# Minibinder variants against the TvoK RCK domain

This site posed a problem of mixed chemistry: a binder had to cover a patch of leucine, alanine and phenylalanine side chains while also accommodating the charged and polar groups around it. The target was the N-terminal RCK domain of TvoK, a calcium-gated potassium channel from *Thermoplasma volcanium*.

Target sequence: KNHTIICNWNAYTRNIIEGNRDEEAAPIVILSENTDNSEKYQNVFFVKGDCTSEDDLKNAAIEDAARVVIMSDIENNAIPEDLLDAKTLLSIFTVRKLNNAVEIIAEVRDEKNKKHAVSAGATEVLS

Starting binder: MRPILEAEKEVEKMPKTSPKRKLLLDIIDVLKQDVRLGRAEFDADDLKFALQLMAKLFDFVEAQQ

All structures and outcomes here came from a structure prediction model, and real binding may differ.

In the starting design, binder helix 2 lay against target Phe93, Arg96 and Lys97. Helix 3 ran from target His116 across Leu90 to Pro80, and the loop joining the two helices touched target Arg96 and Ser119. Each mutant was a variant of the binder, made from the running best and compared with it.

## Phe60Asp

Binder Phe60, in helix 3, rested against target Ala78, Ile79, Pro80 and Leu83. The calculation disfavored aspartate here, and the starting design remained the running best. The mutant could not be placed reliably on the target, but putting a short, charged side chain on this nonpolar patch probably sacrificed hydrophobic packing.

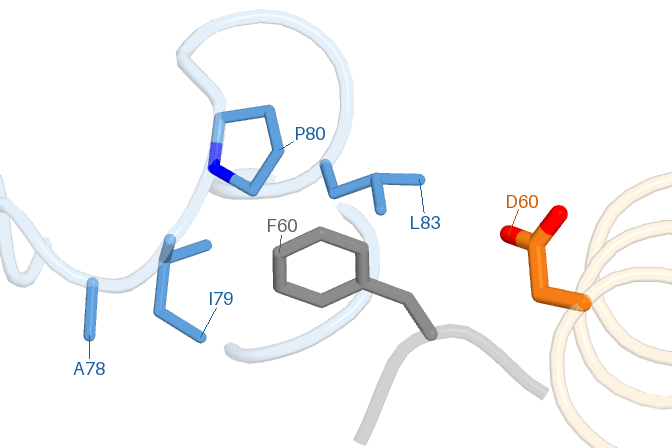
Phe60Asp laid onto the earlier pose, with the old side chain in gray, the new one in orange, and target Ala78, Ile79, Pro80 and Leu83 in blue. In every panel, a dashed line is a polar contact in that particular model; the text goes by what most predictions agree on, which may be fewer bonds.

## Arg39Tyr

Arg39, in the binder loop, touched target Gly121 and, despite their shared positive charge, target Arg96. It also hydrogen-bonded to the backbone of target Asn100. By the model, the tyrosine mutant was less likely to bind, and it was dropped. No dependable pose emerged. Losing arginine's reach and backbone hydrogen bond may have outweighed any relief of charge repulsion.

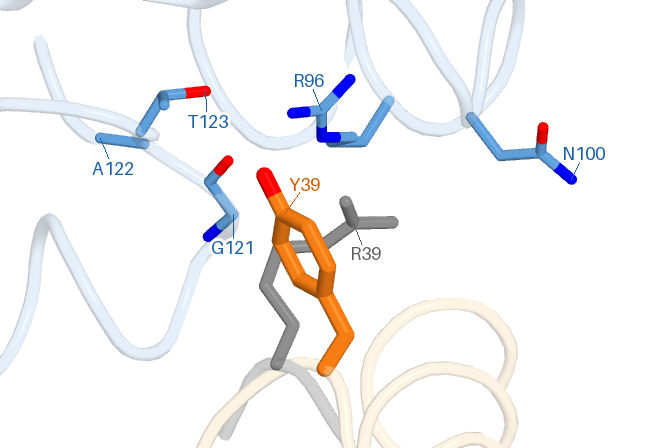
Arg39Tyr laid onto the earlier pose, near target Arg96, Asn100 and Gly121.

## Ile27Tyr

Ile27, in binder helix 2, leaned on the ring of target Phe93. Tyrosine was disfavored by the calculation and was not kept. Its contacts were uncertain, though a long ring with a polar tip may have fitted poorly where the compact isoleucine had sat.

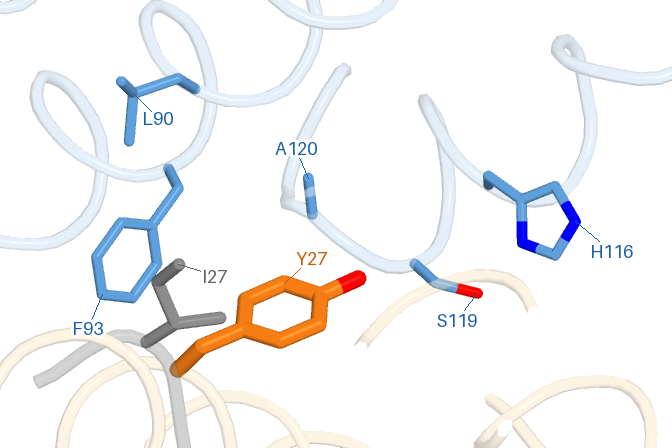
Ile27Tyr with target Leu90, Phe93, His116, Ser119 and Ala120.

## Asp34Met

Asp34, in binder helix 2, only grazed target Arg96, Ser119, Ala120 and Gly121. Methionine made binding less likely in the model, so the starting design stood. The prediction gave no trustworthy arrangement of the complex. One possibility is that a longer, nonpolar side chain was a poor match for the exposed backbone groups on this stretch of the target.

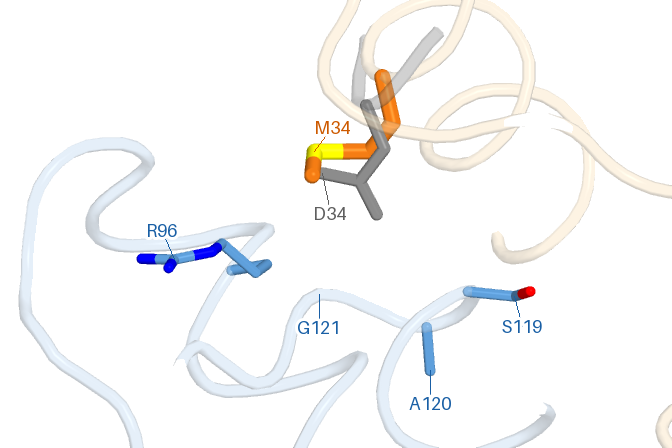
Asp34Met beside target Arg96, Ser119, Ala120 and Gly121.

## Arg39His

Histidine replaced the binder loop arginine that lay against target Arg96 and Gly121 and bonded to the Asn100 backbone. The calculation disfavored this mutant, and it was set aside. Its pose was unreliable, but the results for both histidine and tyrosine suggested that a ring could not stand in for arginine's long, flexible hydrogen-bond donor.

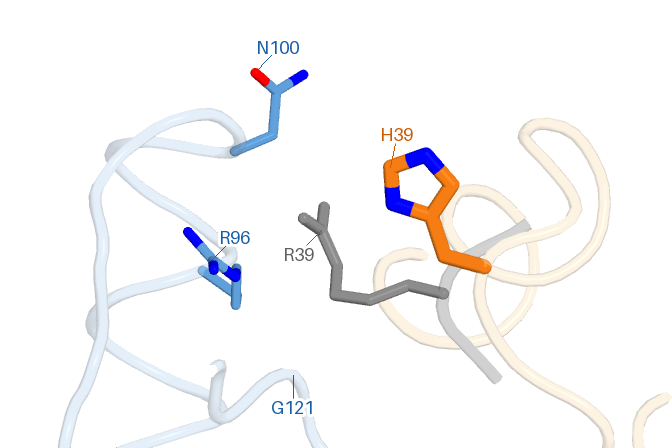
Arg39His laid onto the earlier pose, with target Arg96, Asn100 and Gly121.

## Leu53Gln and Leu57Tyr

Two leucines in binder helix 3 changed together. Leu53 had touched target Ala86, while Leu57 had sat among target Leu83, Ala86, Lys87 and Leu90. The pair was favored by the calculation and became the running best.

Gln53 made only glancing contact with target Asp82 and Ala86. Tyr57 kept target Ala86, Lys87 and Leu90, and exchanged Leu83 for Ile79. Elsewhere, binder Asp26 settled against target Lys97, and binder Met54 lost contact with target Ala86. The larger ring may have spanned the nonpolar surface better, or glutamine may have suited a partly exposed position. Neither mutation was tested alone, so the credit could not be assigned.

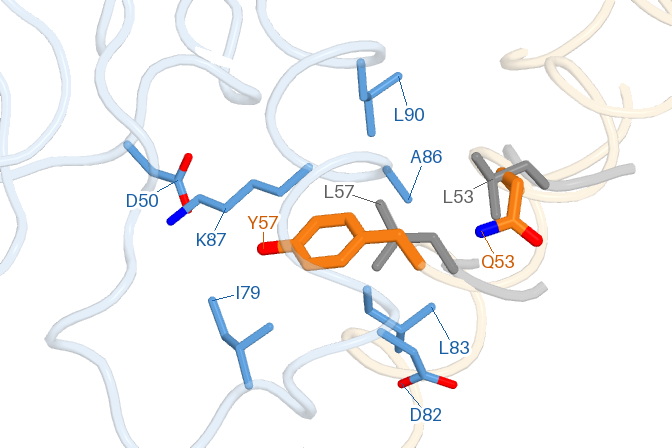
Leu53Gln and Leu57Tyr among target Ile79, Asp82, Leu83, Ala86, Lys87 and Leu90.

## Phe60Tyr

This mutation added a hydroxyl to the binder ring that covered target Ala78, Ile79, Pro80 and Leu83. The model rated the mutant about as likely to bind as the running best, and phenylalanine stayed. Tyr60 hydrogen-bonded to the backbone of target Ala78 and still touched Ala78, Pro80 and Leu83, but no longer Ile79. The new bond may have merely offset the lost packing.

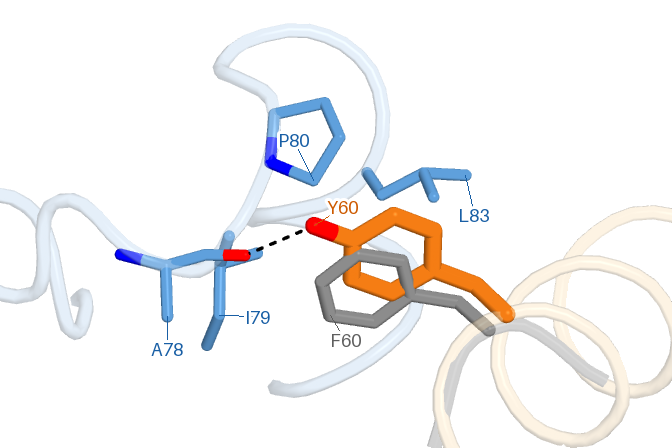
Phe60Tyr against target Ala78, Ile79, Pro80 and Leu83.

## Phe60Met

Flexible methionine replaced the same binder ring over target Ala78, Ile79, Pro80 and Leu83. The calculation had no clear preference, leaving the running best unchanged.

Met60 touched target Ile79 and Pro80, and binder Gln53 gained a hydrogen bond to the backbone of target Asp82. Binder Gln33, Phe49 and Tyr57 lost their packing against target Asn100, His116 and Ala86, respectively. Together with the aspartate and tyrosine results, this suggested that position 60 needed nonpolar bulk, though not necessarily a ring.

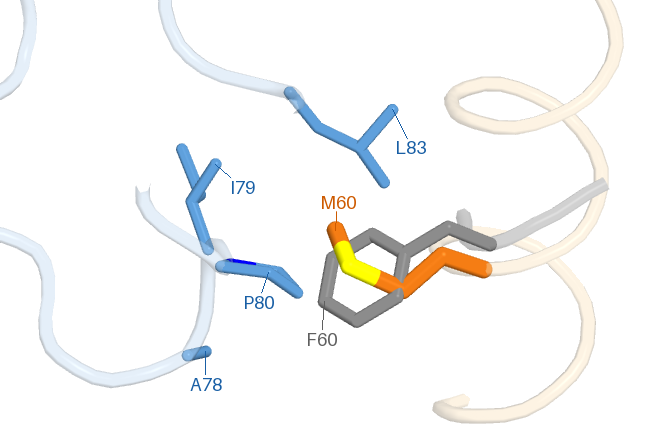
Phe60Met with target Ala78, Ile79, Pro80 and Leu83.

## Ala50Leu

Ala50, in binder helix 3, scarcely reached target His116. With leucine there, the design was more likely to bind, by the model, and the mutation was carried forward.

Leu50 extended to target Phe93, probably filling space that alanine had left empty and burying more of the ring. Binder Met54 regained contact with target Ala86, while binder Asp46 and Tyr57 lost packing against target Lys115 and Ile79, respectively.

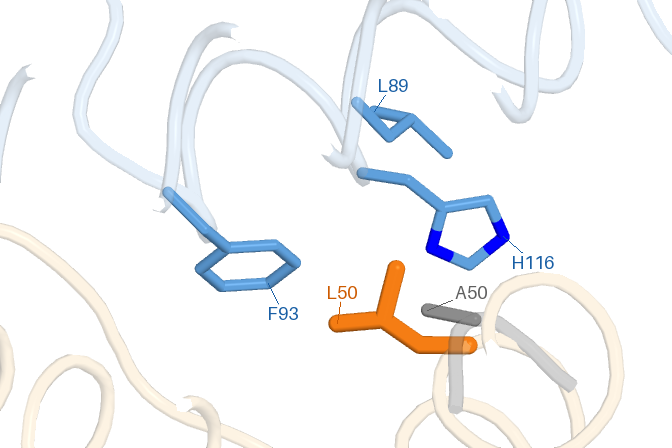
Ala50Leu near target Leu89, Phe93 and His116.

## Tyr57Trp

In the running best, binder Tyr57 lay on target Ala86, Lys87 and Leu90. Tryptophan was neither favored nor disfavored, so tyrosine was retained. The indole kept target Lys87 but traded Ala86 and Leu90 for Ile79 and Leu83, apparently exchanging one nonpolar surface for another of similar value.

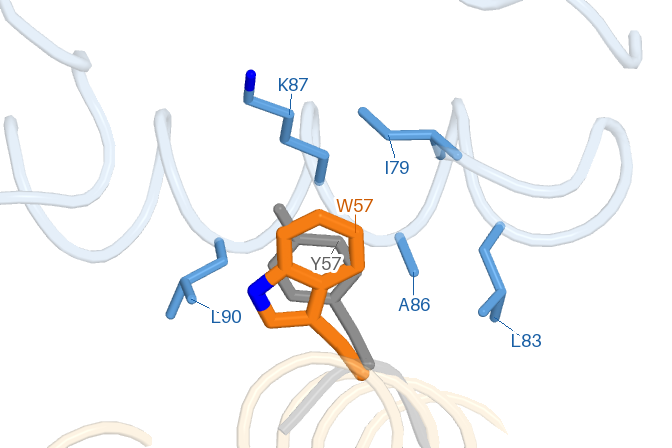
Tyr57Trp among target Ile79, Leu83, Ala86, Lys87 and Leu90.

## Leu31His

Leu31, in binder helix 2, was one of the side chains surrounding target Phe93. Histidine left the predicted likelihood of binding about the same and was not adopted.

His31 gave up that contact and hydrogen-bonded to the backbone of target Ser119. Binder Asp46 gained hydrogen bonds to target His116 and Ser119, binder Leu50 reached target Leu89, and binder Phe42 left target Ser119. The added interactions plausibly balanced the lost packing.

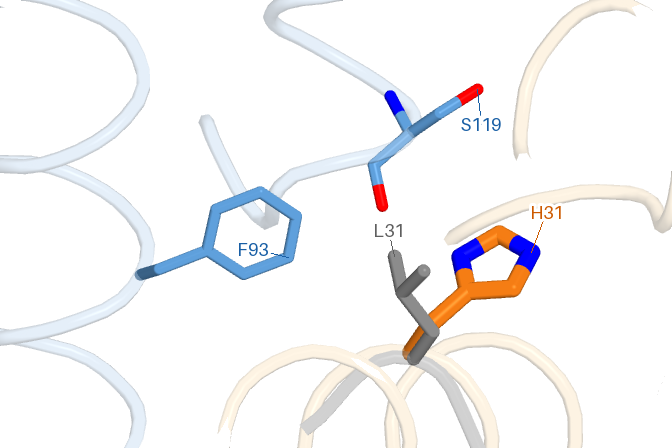
Leu31His with target Phe93 and Ser119.

## Asp34Asn

Binder Asp34 sat at the very edge of contact with target Ser119, Ala120 and Gly121. The calculation favored its amide counterpart, and this mutant became the running best.

Asn34 hydrogen-bonded to the backbone of target Ser119 and Ala120. Asparagine can donate hydrogen bonds to backbone carbonyls, whereas the side chains of charged aspartate and methionine cannot, which would explain both results at this position. Nearby, binder Arg39 gained a hydrogen bond to target Asn100 and lost contact with target Gly121.

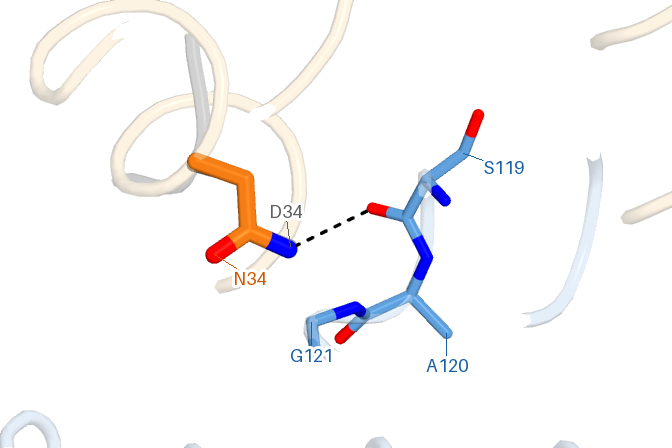
Asp34Asn beside target Ser119, Ala120 and Gly121.

## Phe42Pro

Phe42, in the binder loop, rested on target Ser119. By the model, the proline mutant was far more likely to bind, and it took over as the running best.

Pro42 touched the same serine. Binder Gln33 gained a hydrogen bond to the backbone of target Arg96, and binder Leu37 met target Asn100. Meanwhile, binder Arg39 lost its recently gained bond to target Asn100, and binder Ala40 left target Ser119. These small exchanges did not explain so large an effect. Proline restricts the backbone, so it may have held the loop in a shape that positioned both helices well.

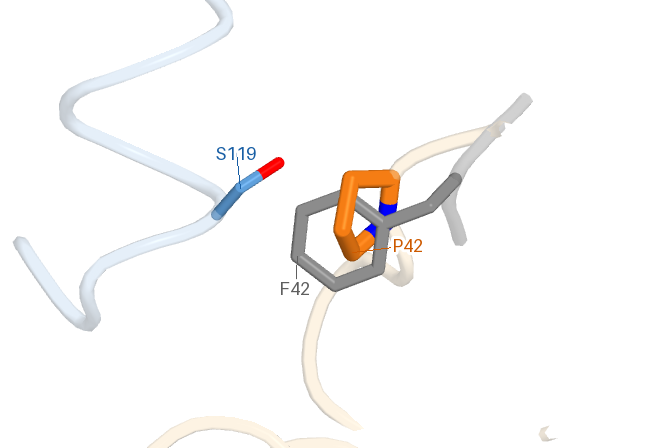
Phe42Pro next to target Ser119.

## Leu50Tyr

Binder Leu50 now contacted both Phe93 and His116 of the target. Tyrosine was strongly disfavored by the calculation, and leucine stayed.

Tyr50 kept both contacts, touched and hydrogen-bonded to target Ser119, and bonded to the backbone of target His116. Binder Phe60 also gained contact with target Ala78. The contacts alone therefore did not account for the result. Possibly a space that suited leucine was too tight for the ring, or burying the hydroxyl cost more than its bonds returned.

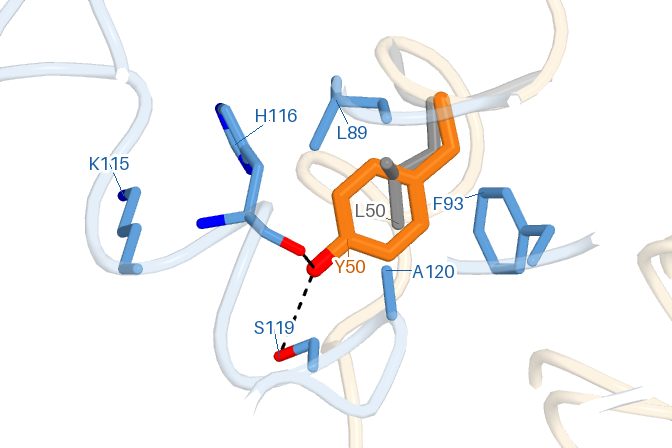
Leu50Tyr among target Leu89, Phe93, His116 and Ser119.

## Phe49Asn

Phe49, in binder helix 3, lay against target His116. The model found little to choose between phenylalanine and asparagine, so the running best was kept. Asn49 still touched target His116 and added a hydrogen bond to it, while binder Gln53 bonded to target Asn113. At this polar edge, hydrogen bonding seemed able to replace aromatic packing.

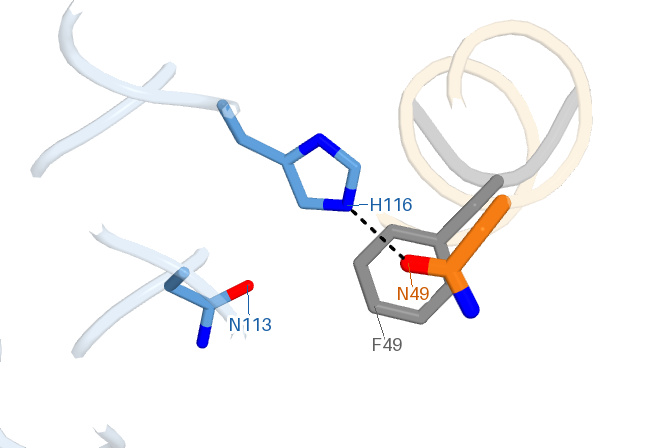
Phe49Asn with target Asn113 and His116.

## Lys22Val

Lys22, in binder helix 2, placed its positive charge near that of target Lys97. Valine made no clear difference in the calculation and was not carried forward. Val22 had no consistent contact with the target. The repulsion it removed was probably weak, since exposed lysines can bend apart and are screened by water.

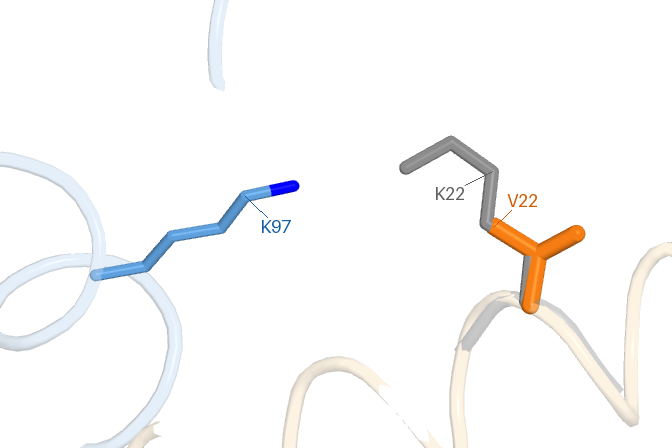
Lys22Val near target Lys97.

## The final design

The best design overall was the Phe42Pro mutant, which also carried Asp34Asn, Ala50Leu, Leu53Gln and Leu57Tyr. By the model, it was far more likely to bind than the starting design, and its interface was predicted with confidence.

Final binder: MRPILEAEKEVEKMPKTSPKRKLLLDIIDVLKQNVRLGRAEPDADDLKFLLQQMAKYFDFVEAQQ

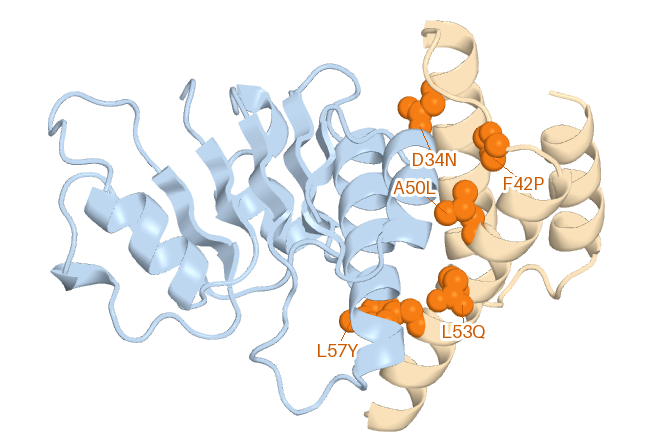
The final complex, with the target in pale blue, the binder in pale orange, and the side chains that differ from the start as orange spheres.

## What this target wants from a binder

The predictions favored a nonpolar center. Binder Ile27, Val30, Leu31, Leu50 and Met54 surrounded target Phe93, and Met54, Tyr57 and Phe60 continued the cover across target Leu90 toward Pro80. Position 50 did best with the medium-sized aliphatic leucine. Position 57 accepted tyrosine or tryptophan, although tyrosine's advantage over leucine was seen only alongside Gln53. Position 60 accepted phenylalanine, tyrosine or methionine.

Around that center, the predictions favored hydrogen-bond donors that reached the target backbone, namely binder Asn34 and Arg39, and strongly favored proline at loop position 42. Binder Asp26, Asp46 and Lys56 formed salt bridges with target Lys97, Lys115 and Asp82, respectively, but their contribution was not tested. Binder positions 22, 31 and 49 each tolerated the one change of chemistry tried.

The binder changes to avoid, by the model, were aspartate at 60, methionine at 34, tyrosine or histidine at 39, and tyrosine at 27 or especially 50, both beside target Phe93.